# Ranking nanobody variants against a DUF2946 domain-containing protein

The target, a DUF2946 domain-containing protein from Aquaspirillaceae: MDDSVRAAMAKWPNVPDVFGWLRLDGRGQWWIQDERLSHPAMIEFIQRNYAQDRQGRAFFQNGPQRVFVQCDVSPYVVRYQHGDWRLHDGEAVFWIGGVFLTAEGMLLLDVNRGKLAVVDDRDLTAVLALLHDQERRPLDDDNWVRWLDGTSTLFMTYRPPQPHLPVQLATLANLHEQFHLKVQPEPEAE

The starting nanobody: QLQLVESGGGLVQAGGSLRLSCTASGFGFGMGWFRQGPGKEREFVASINVLVSDTYYADSVKGRFTISRDNAKNTLYLQMNSLKSEDTAVYYCAAALLTYTDLEEEYDYWGKGTRVTVSS

The two are predicted to dock like this:
Amino acid sequence: MDDSVRAAMAKWPNVPDVFGWLRLDGRGQWWIQDERLSHPAMIEFIQRNYAQDRQGRAFFQNGPQRVFVQCDVSPYVVRYQHGDWRLHDGEAVFWIGGVFLTAEGMLLLDVNRGKLAVVDDRDLTAVLALLHDQERRPLDDDNWVRWLDGTSTLFMTYRPPQPHLPVQLATLANLHEQFHLKVQPEPEAE
Amino acid sequence: QLQLVESGGGLVQAGGSLRLSCTASGFGFGMGWFRQGPGKEREFVASINVLVSDTYYADSVKGRFTISRDNAKNTLYLQMNSLKSEDTAVYYCAAALLTYTDLEEEYDYWGKGTRVTVSS
Repeated sequence: MDDSVRAAMAKWPNVPDVFGWLRLDGRGQWWIQDERLSHPAMIEFIQRNYAQDRQGRAFFQNGPQRVFVQCDVSPYVVRYQHGDWRLHDGEAVFWIGGVFLTAEGMLLLDVNRGKLAVVDDRDLTAVLALLHDQERRPLDDDNWVRWLDGTSTLFMTYRPPQPHLPVQLATLANLHEQFHLKVQPEPEAE
Repeated sequence: QLQLVESGGGLVQAGGSLRLSCTASGFGFGMGWFRQGPGKEREFVASINVLVSDTYYADSVKGRFTISRDNAKNTLYLQMNSLKSEDTAVYYCAAALLTYTDLEEEYDYWGKGTRVTVSS
């Protein structure tokens, strides 16, 4: 969080929170109302001042004002390009601790110890190519069906010699609960 | 890439009114006006929070000047009423990433300025 943001918080301590203005989509793109934000300096500023409250609501701290973020999928999006993993805010992925796949084919990762990140759908084919069964056979229709039935195990190997990770069947709703996320933030009703 | 272009400056008699405009190809979350009078340091005039349209004014202009923004035209306005000779200055449009600031150093993008002269 920027020093200028911290200074503004001290100077104007009672500014109302903003809801319903800022959205993060499943490709890591920012939207103000219905228009995509494309200004790099503004995007970088949002991403440097991005946080979560104790209820799992993501927000952009713009000086004294919290601008709460509607996340279409998750507060983080990850890209996989040229063998490298990178969060939508440019943070490098130094650790992956969990791999989650939904029945609809959405892939999510626990990255950097507790950041739930959805894999950008443009990279999904390349990431699915990292999946294999216990015998290191690539993902195919047979081991996919068996994995859905619970009769086989799929793994992802992301950075040898790191251990391969079991792929867990999940729903988005259960992942939001597990990671304590409220991706559609609302003012507190108390 | 980002350009701020002021217009609407000129000569006006004391007690008169003038409206400044600033057009931008992009913007920050805060936009504002600064001015520099002859022999003086540049000073804050007014700012607007682009997200919620909250406004903030220097005490010297409060009640006389109104800042506003037309989001569809990406245009910032300064309506200046009841002008005084002390308002004679070059007026600068500026944009900040930060929503609430009157500090010059927090504004990242600046126009070239437009001259306002208030005669008695």

The site combines helical target residues, including A41, M42 and F45, with strand residues F60, N62 and Q65 and loop residues W12, V15 and P64. Much of it is hydrophobic, but the nanobody also makes polar contacts: T99 hydrogen-bonds to target N62, N49 hydrogen-bonds to target Q65, and D102 forms a salt bridge with target K11.

All structures and outcomes here are computed predictions, not measurements. Numbering runs sequentially along each chain rather than by an antibody scheme, and residues belong to the nanobody unless marked as the target's. Each variant is compared with the template, the best design so far.

## 1. G28→A

Is G28→A a mutation I'd regret ordering?

Prediction: Probably; modelled binding gets much worse. G28 only grazes target M42, yet with alanine there is no reliable bound pose. Glycine may allow a backbone shape or a close approach that even a methyl group prevents.

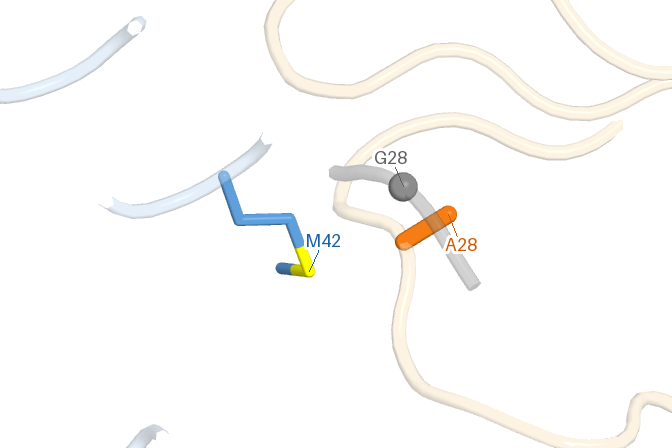
G28→A laid onto the template's pose near target M42, with the old residue in gray, the new in orange and the target's in blue. Throughout, dashed lines are the polar contacts of just the one model drawn; the discussion ignores those that don't recur across predictions.

## 2. L98→S

Suppose someone swaps in L98→S. Is that an upgrade?

Prediction: No, a downgrade in expected binding. L98 rests against target V5 and F45, whereas the serine variant cannot be placed with confidence. A small polar side chain probably cannot replace that hydrophobic packing.

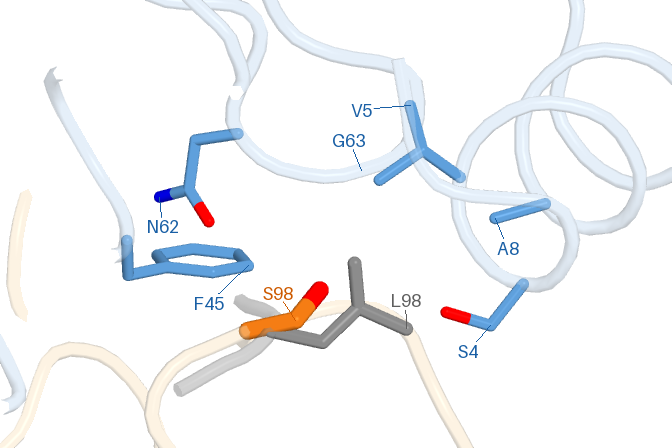
L98→S with target V5, A8, F45 and N62.

## 3. Y100→W

What affinity change is expected for Y100→W?

Prediction: A large decrease. Y100 lies against target W12, V15, P64 and Q65, and tryptophan leaves the complex without a dependable pose. Its larger ring system, which lacks the hydroxyl, may fit this partly polar spot poorly.

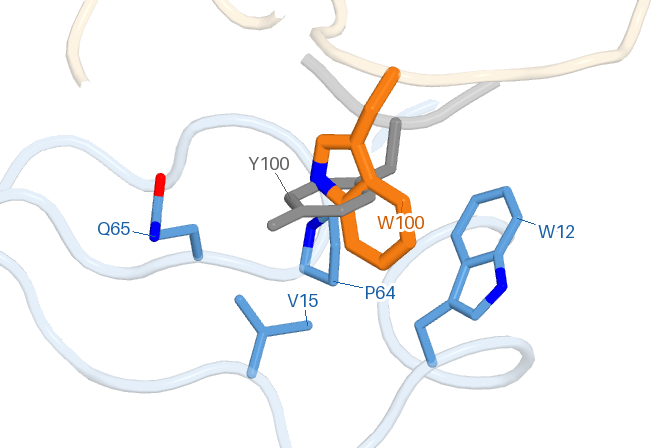
Y100→W with target W12, V15, P64 and Q65.

## 4. Y109→H

How should Y109→H rank against the template?

Prediction: About level, so the template stays. Neither side chain contacts the target consistently. Elsewhere, L97 and T99 each lose a hydrogen bond to target N62, and L98 leaves target V5, with no evident net cost.

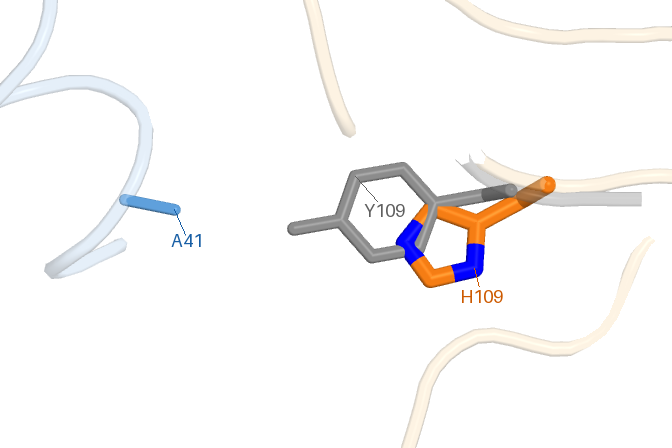
Y109→H with target A41.

## 5. V52→Q

Would I regret ordering V52→Q?

Prediction: Probably; computed binding falls sharply. V52 only brushes target V18 and Q65, and the glutamine variant has no trustworthy pose. Such light contacts explain little, though a longer, polar side chain may be hard to accommodate.

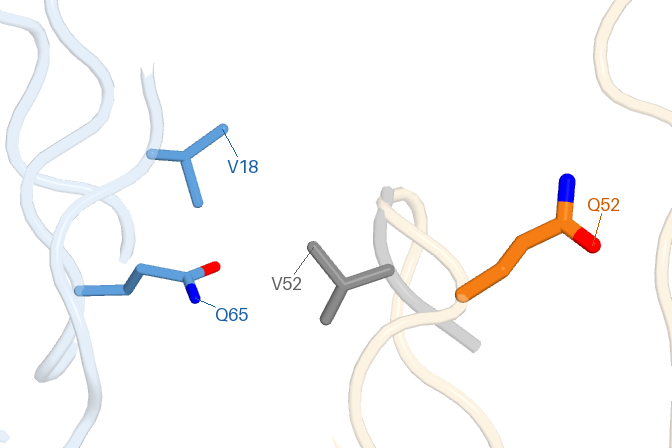
V52→Q with target V18 and Q65.

## 6. L97→F

Suppose L97→F goes in. Is that an upgrade?

Prediction: Yes, modelled binding improves, and this variant becomes the template. Like leucine, F97 meets target A41, M42 and F45 and makes a backbone hydrogen bond to target N62. The aromatic ring may cover this hydrophobic helix face more fully.

Shifts elsewhere may also contribute. F27 gains target W21, V52 gains target P16, and F29 trades target F45 and I46 for target I32.

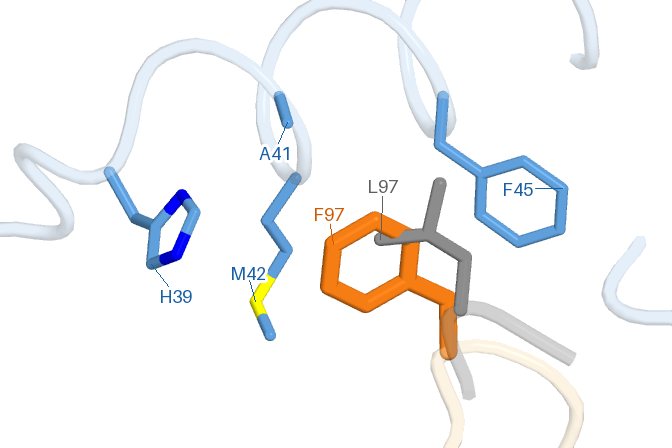
L97→F with target H39, A41, M42 and F45.

## 7. F29→Y

What is the expected affinity change for F29→Y?

Prediction: A large decrease. F29 nestles among target I32, M42 and F60, while tyrosine yields no convincing pose. The likely cost is burying a hydroxyl among nonpolar side chains.

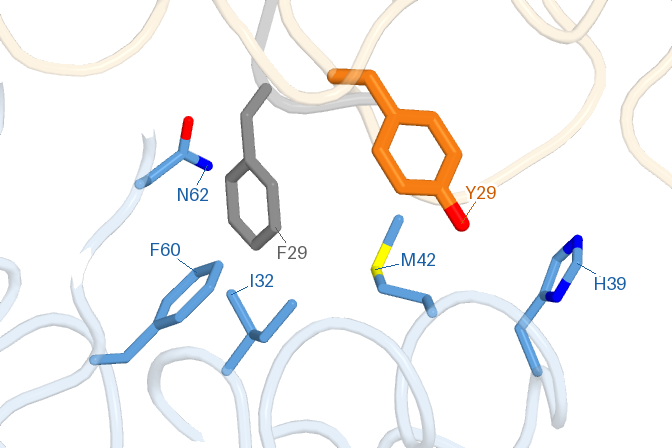
F29→Y laid onto the template's pose, with target I32, M42 and F60.

## 8. N49→D

Where should N49→D rank relative to the template?

Prediction: Far below it. N49 hydrogen-bonds to target Q65, and the aspartate variant's placement is uncertain. Aspartate is similar in size but adds a negative charge and loses the side-chain hydrogen-bond donor, either of which could spoil the pairing.

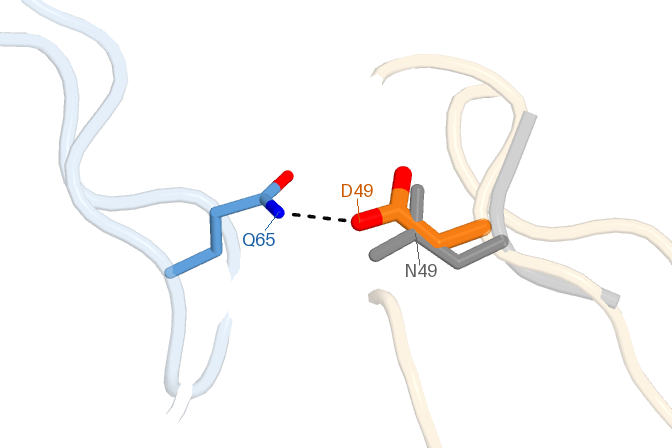
N49→D with target Q65.

## 9. Y107→F

Is Y107→F something I'd regret ordering?

Prediction: No, it improves expected binding and joins the template. Neither residue has a lasting target contact, but L51 gains a backbone hydrogen bond to target W21. The benefit may be indirect, through how the binding loops settle.

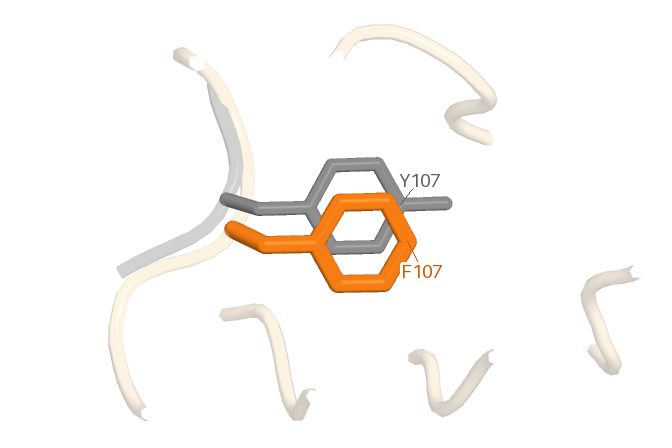
Y107→F, with no target residue close enough to draw.

## 10. A96→S

Suppose someone introduces A96→S. Is that an upgrade?

Prediction: Yes, an upgrade in computed binding, and it is carried forward. Neither alanine nor serine steadily touches the target, so the contacts do not explain the gain.

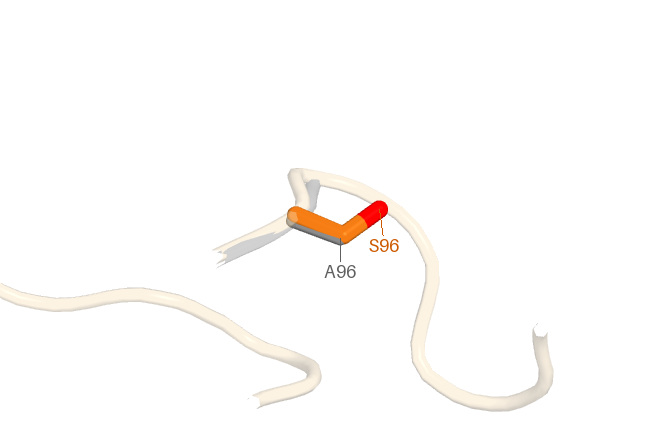
A96→S, with no target residue close enough to draw.

## 11. F29→Y

What affinity change is expected for F29→Y now that the template carries F107 and S96?

Prediction: Again a large decrease. This time there is a pose, in which Y29 keeps target M42 and F60 but exchanges target I32 for W21. The repeated result suggests that the hydroxyl itself is unwelcome in this hydrophobic patch.

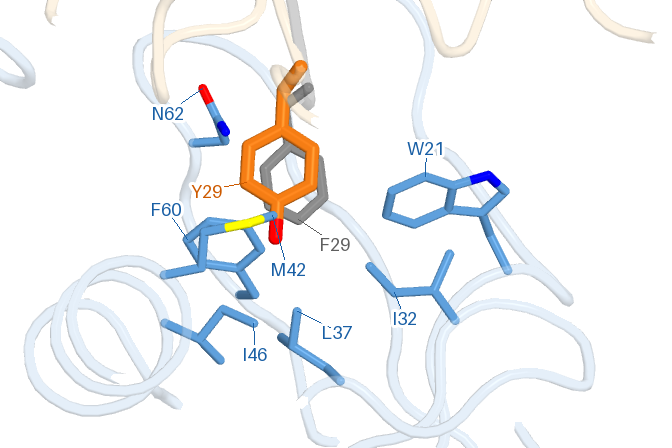
F29→Y with target W21, I32, M42 and F60.

## 12. Y100→F

How should Y100→F rank against the template?

Prediction: Far below it. Y100 sits against target W12, V15 and Q65, and without its hydroxyl no reliable pose emerges. Tryptophan also lacks this group, which suggests that it matters, although no steady hydrogen bond to the target accounts for that.

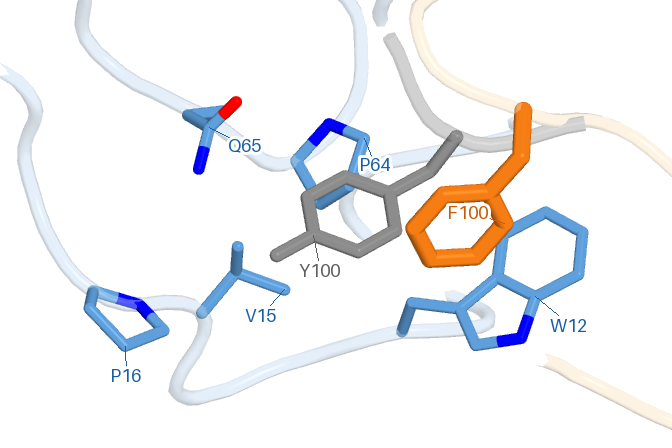
Y100→F with target W12, V15, P64 and Q65.

## 13. L51→F

Would I regret ordering L51→F?

Prediction: Probably; modelled binding gets worse. Both residues contact target V18, W21 and V67, and F51 makes a backbone hydrogen bond to target W21 that the current template lacks. However, F27 loses target W21 and L98 loses target F45, so the bulkier ring may disturb packing elsewhere.

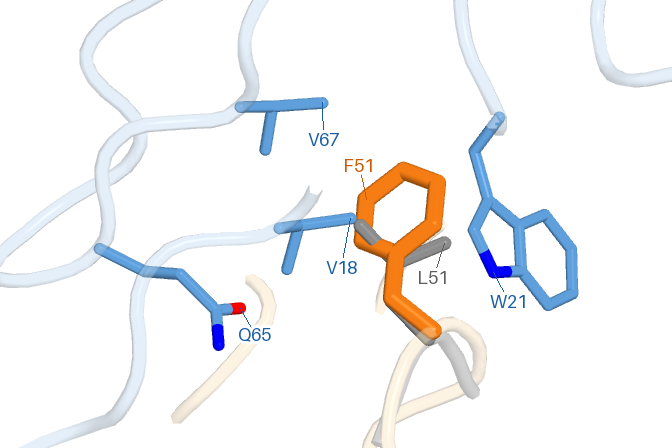
L51→F with target V18, W21, Q65 and V67.

## 14. V52→T

Suppose someone swaps in V52→T. Is that an upgrade?

Prediction: No, a large downgrade in expected binding. V52 leans on target P16, whereas threonine only skims target V18 and Q65. F29 gains target I46, but F27 loses target W21, and Y109 loses the packing it has by now acquired against target H39. Threonine is nearly valine's shape, so polarity is the likely cause.

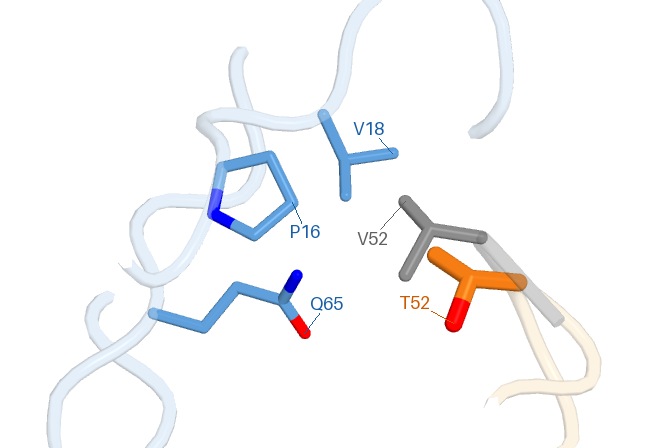
V52→T with target P16, V18 and Q65.

## 15. F29→Q

What is the expected affinity change for F29→Q?

Prediction: A large decrease. Q29 keeps target M42 and reaches target W21, but gives up target I32 and F60. Although F97 picks up target H39, L98 leaves target F45 and T99 loses a hydrogen bond to target N62. As with tyrosine, a polar group seems ill suited to this patch.

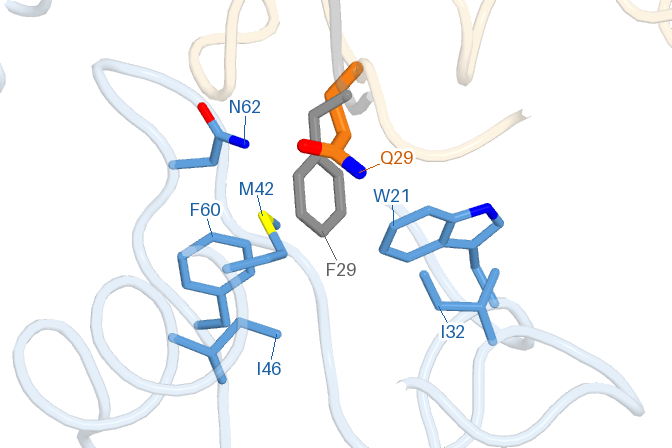
F29→Q with target W21, I32, M42 and F60.

## 16. V52→Q

Where should V52→Q rank against the current template?

Prediction: Far below it. Glutamine keeps valine's contact with target P16 and adds target V18, while L98 gains target N62. Yet packing is lost between F27 and target W21, D102 and target W12, and Y109 and target H39. Together with threonine, this suggests that position 52 needs a nonpolar side chain, even when a polar one can reach the target.

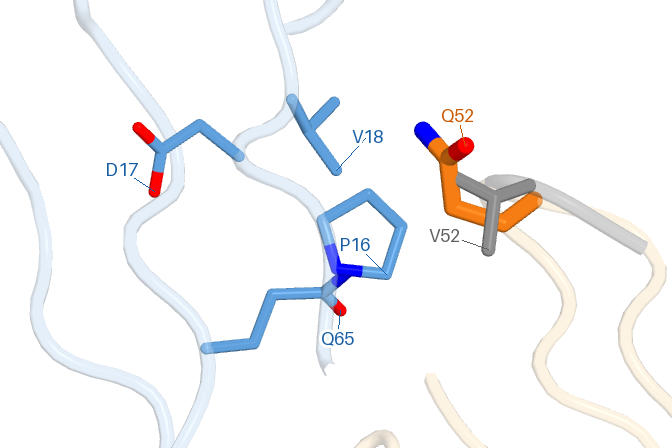
V52→Q with target P16, D17, V18 and Q65.

## The best design and what the target favors

The top-ranked design carries L97→F/Y107→F/A96→S and is predicted to bind far better than the start, with a confidently modelled interface.

Its sequence: QLQLVESGGGLVQAGGSLRLSCTASGFGFGMGWFRQGPGKEREFVASINVLVSDTYYADSVKGRFTISRDNAKNTLYLQMNSLKSEDTAVYYCAASFLTYTDLEEEFDYWGKGTRVTVSS

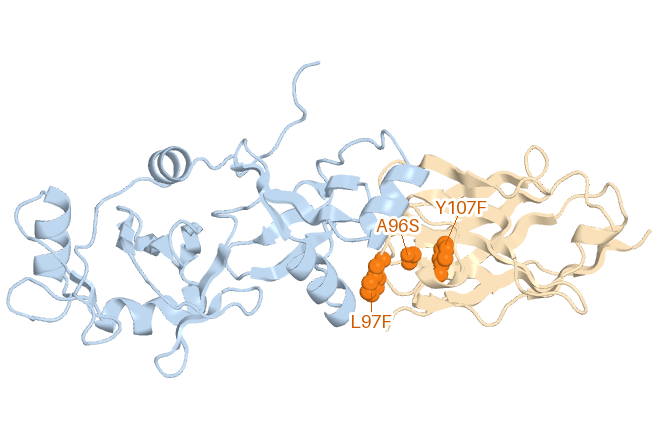
The final complex, with the target in pale blue, the nanobody in pale orange and the side chains of S96, F97 and F107 as orange spheres.

The predictions favor a broad hydrophobic face. Phenylalanines at 27, 29 and 97 gather around target M42 and between them cover target W21, I32, A41, F45 and F60, while L98 also meets target F45. Aliphatic side chains suit the neighboring patch, with leucine at 51 against target V18, W21 and V67, and valine at 52 against target P16. Position 100 favors tyrosine, which joins Y56 on target W12.

Polar contacts complete the modelled interface: N49 with target Q65, T99 with target N62 and Q65, D102 with target K11, and Y109 with target H39. Away from direct contact, the predictions favor serine at 96 and phenylalanine at 107.

They argue against replacing G28 or Y100, putting polar groups at 29, 52 or 98, placing a negative charge at 49, or enlarging L51 to an aromatic ring.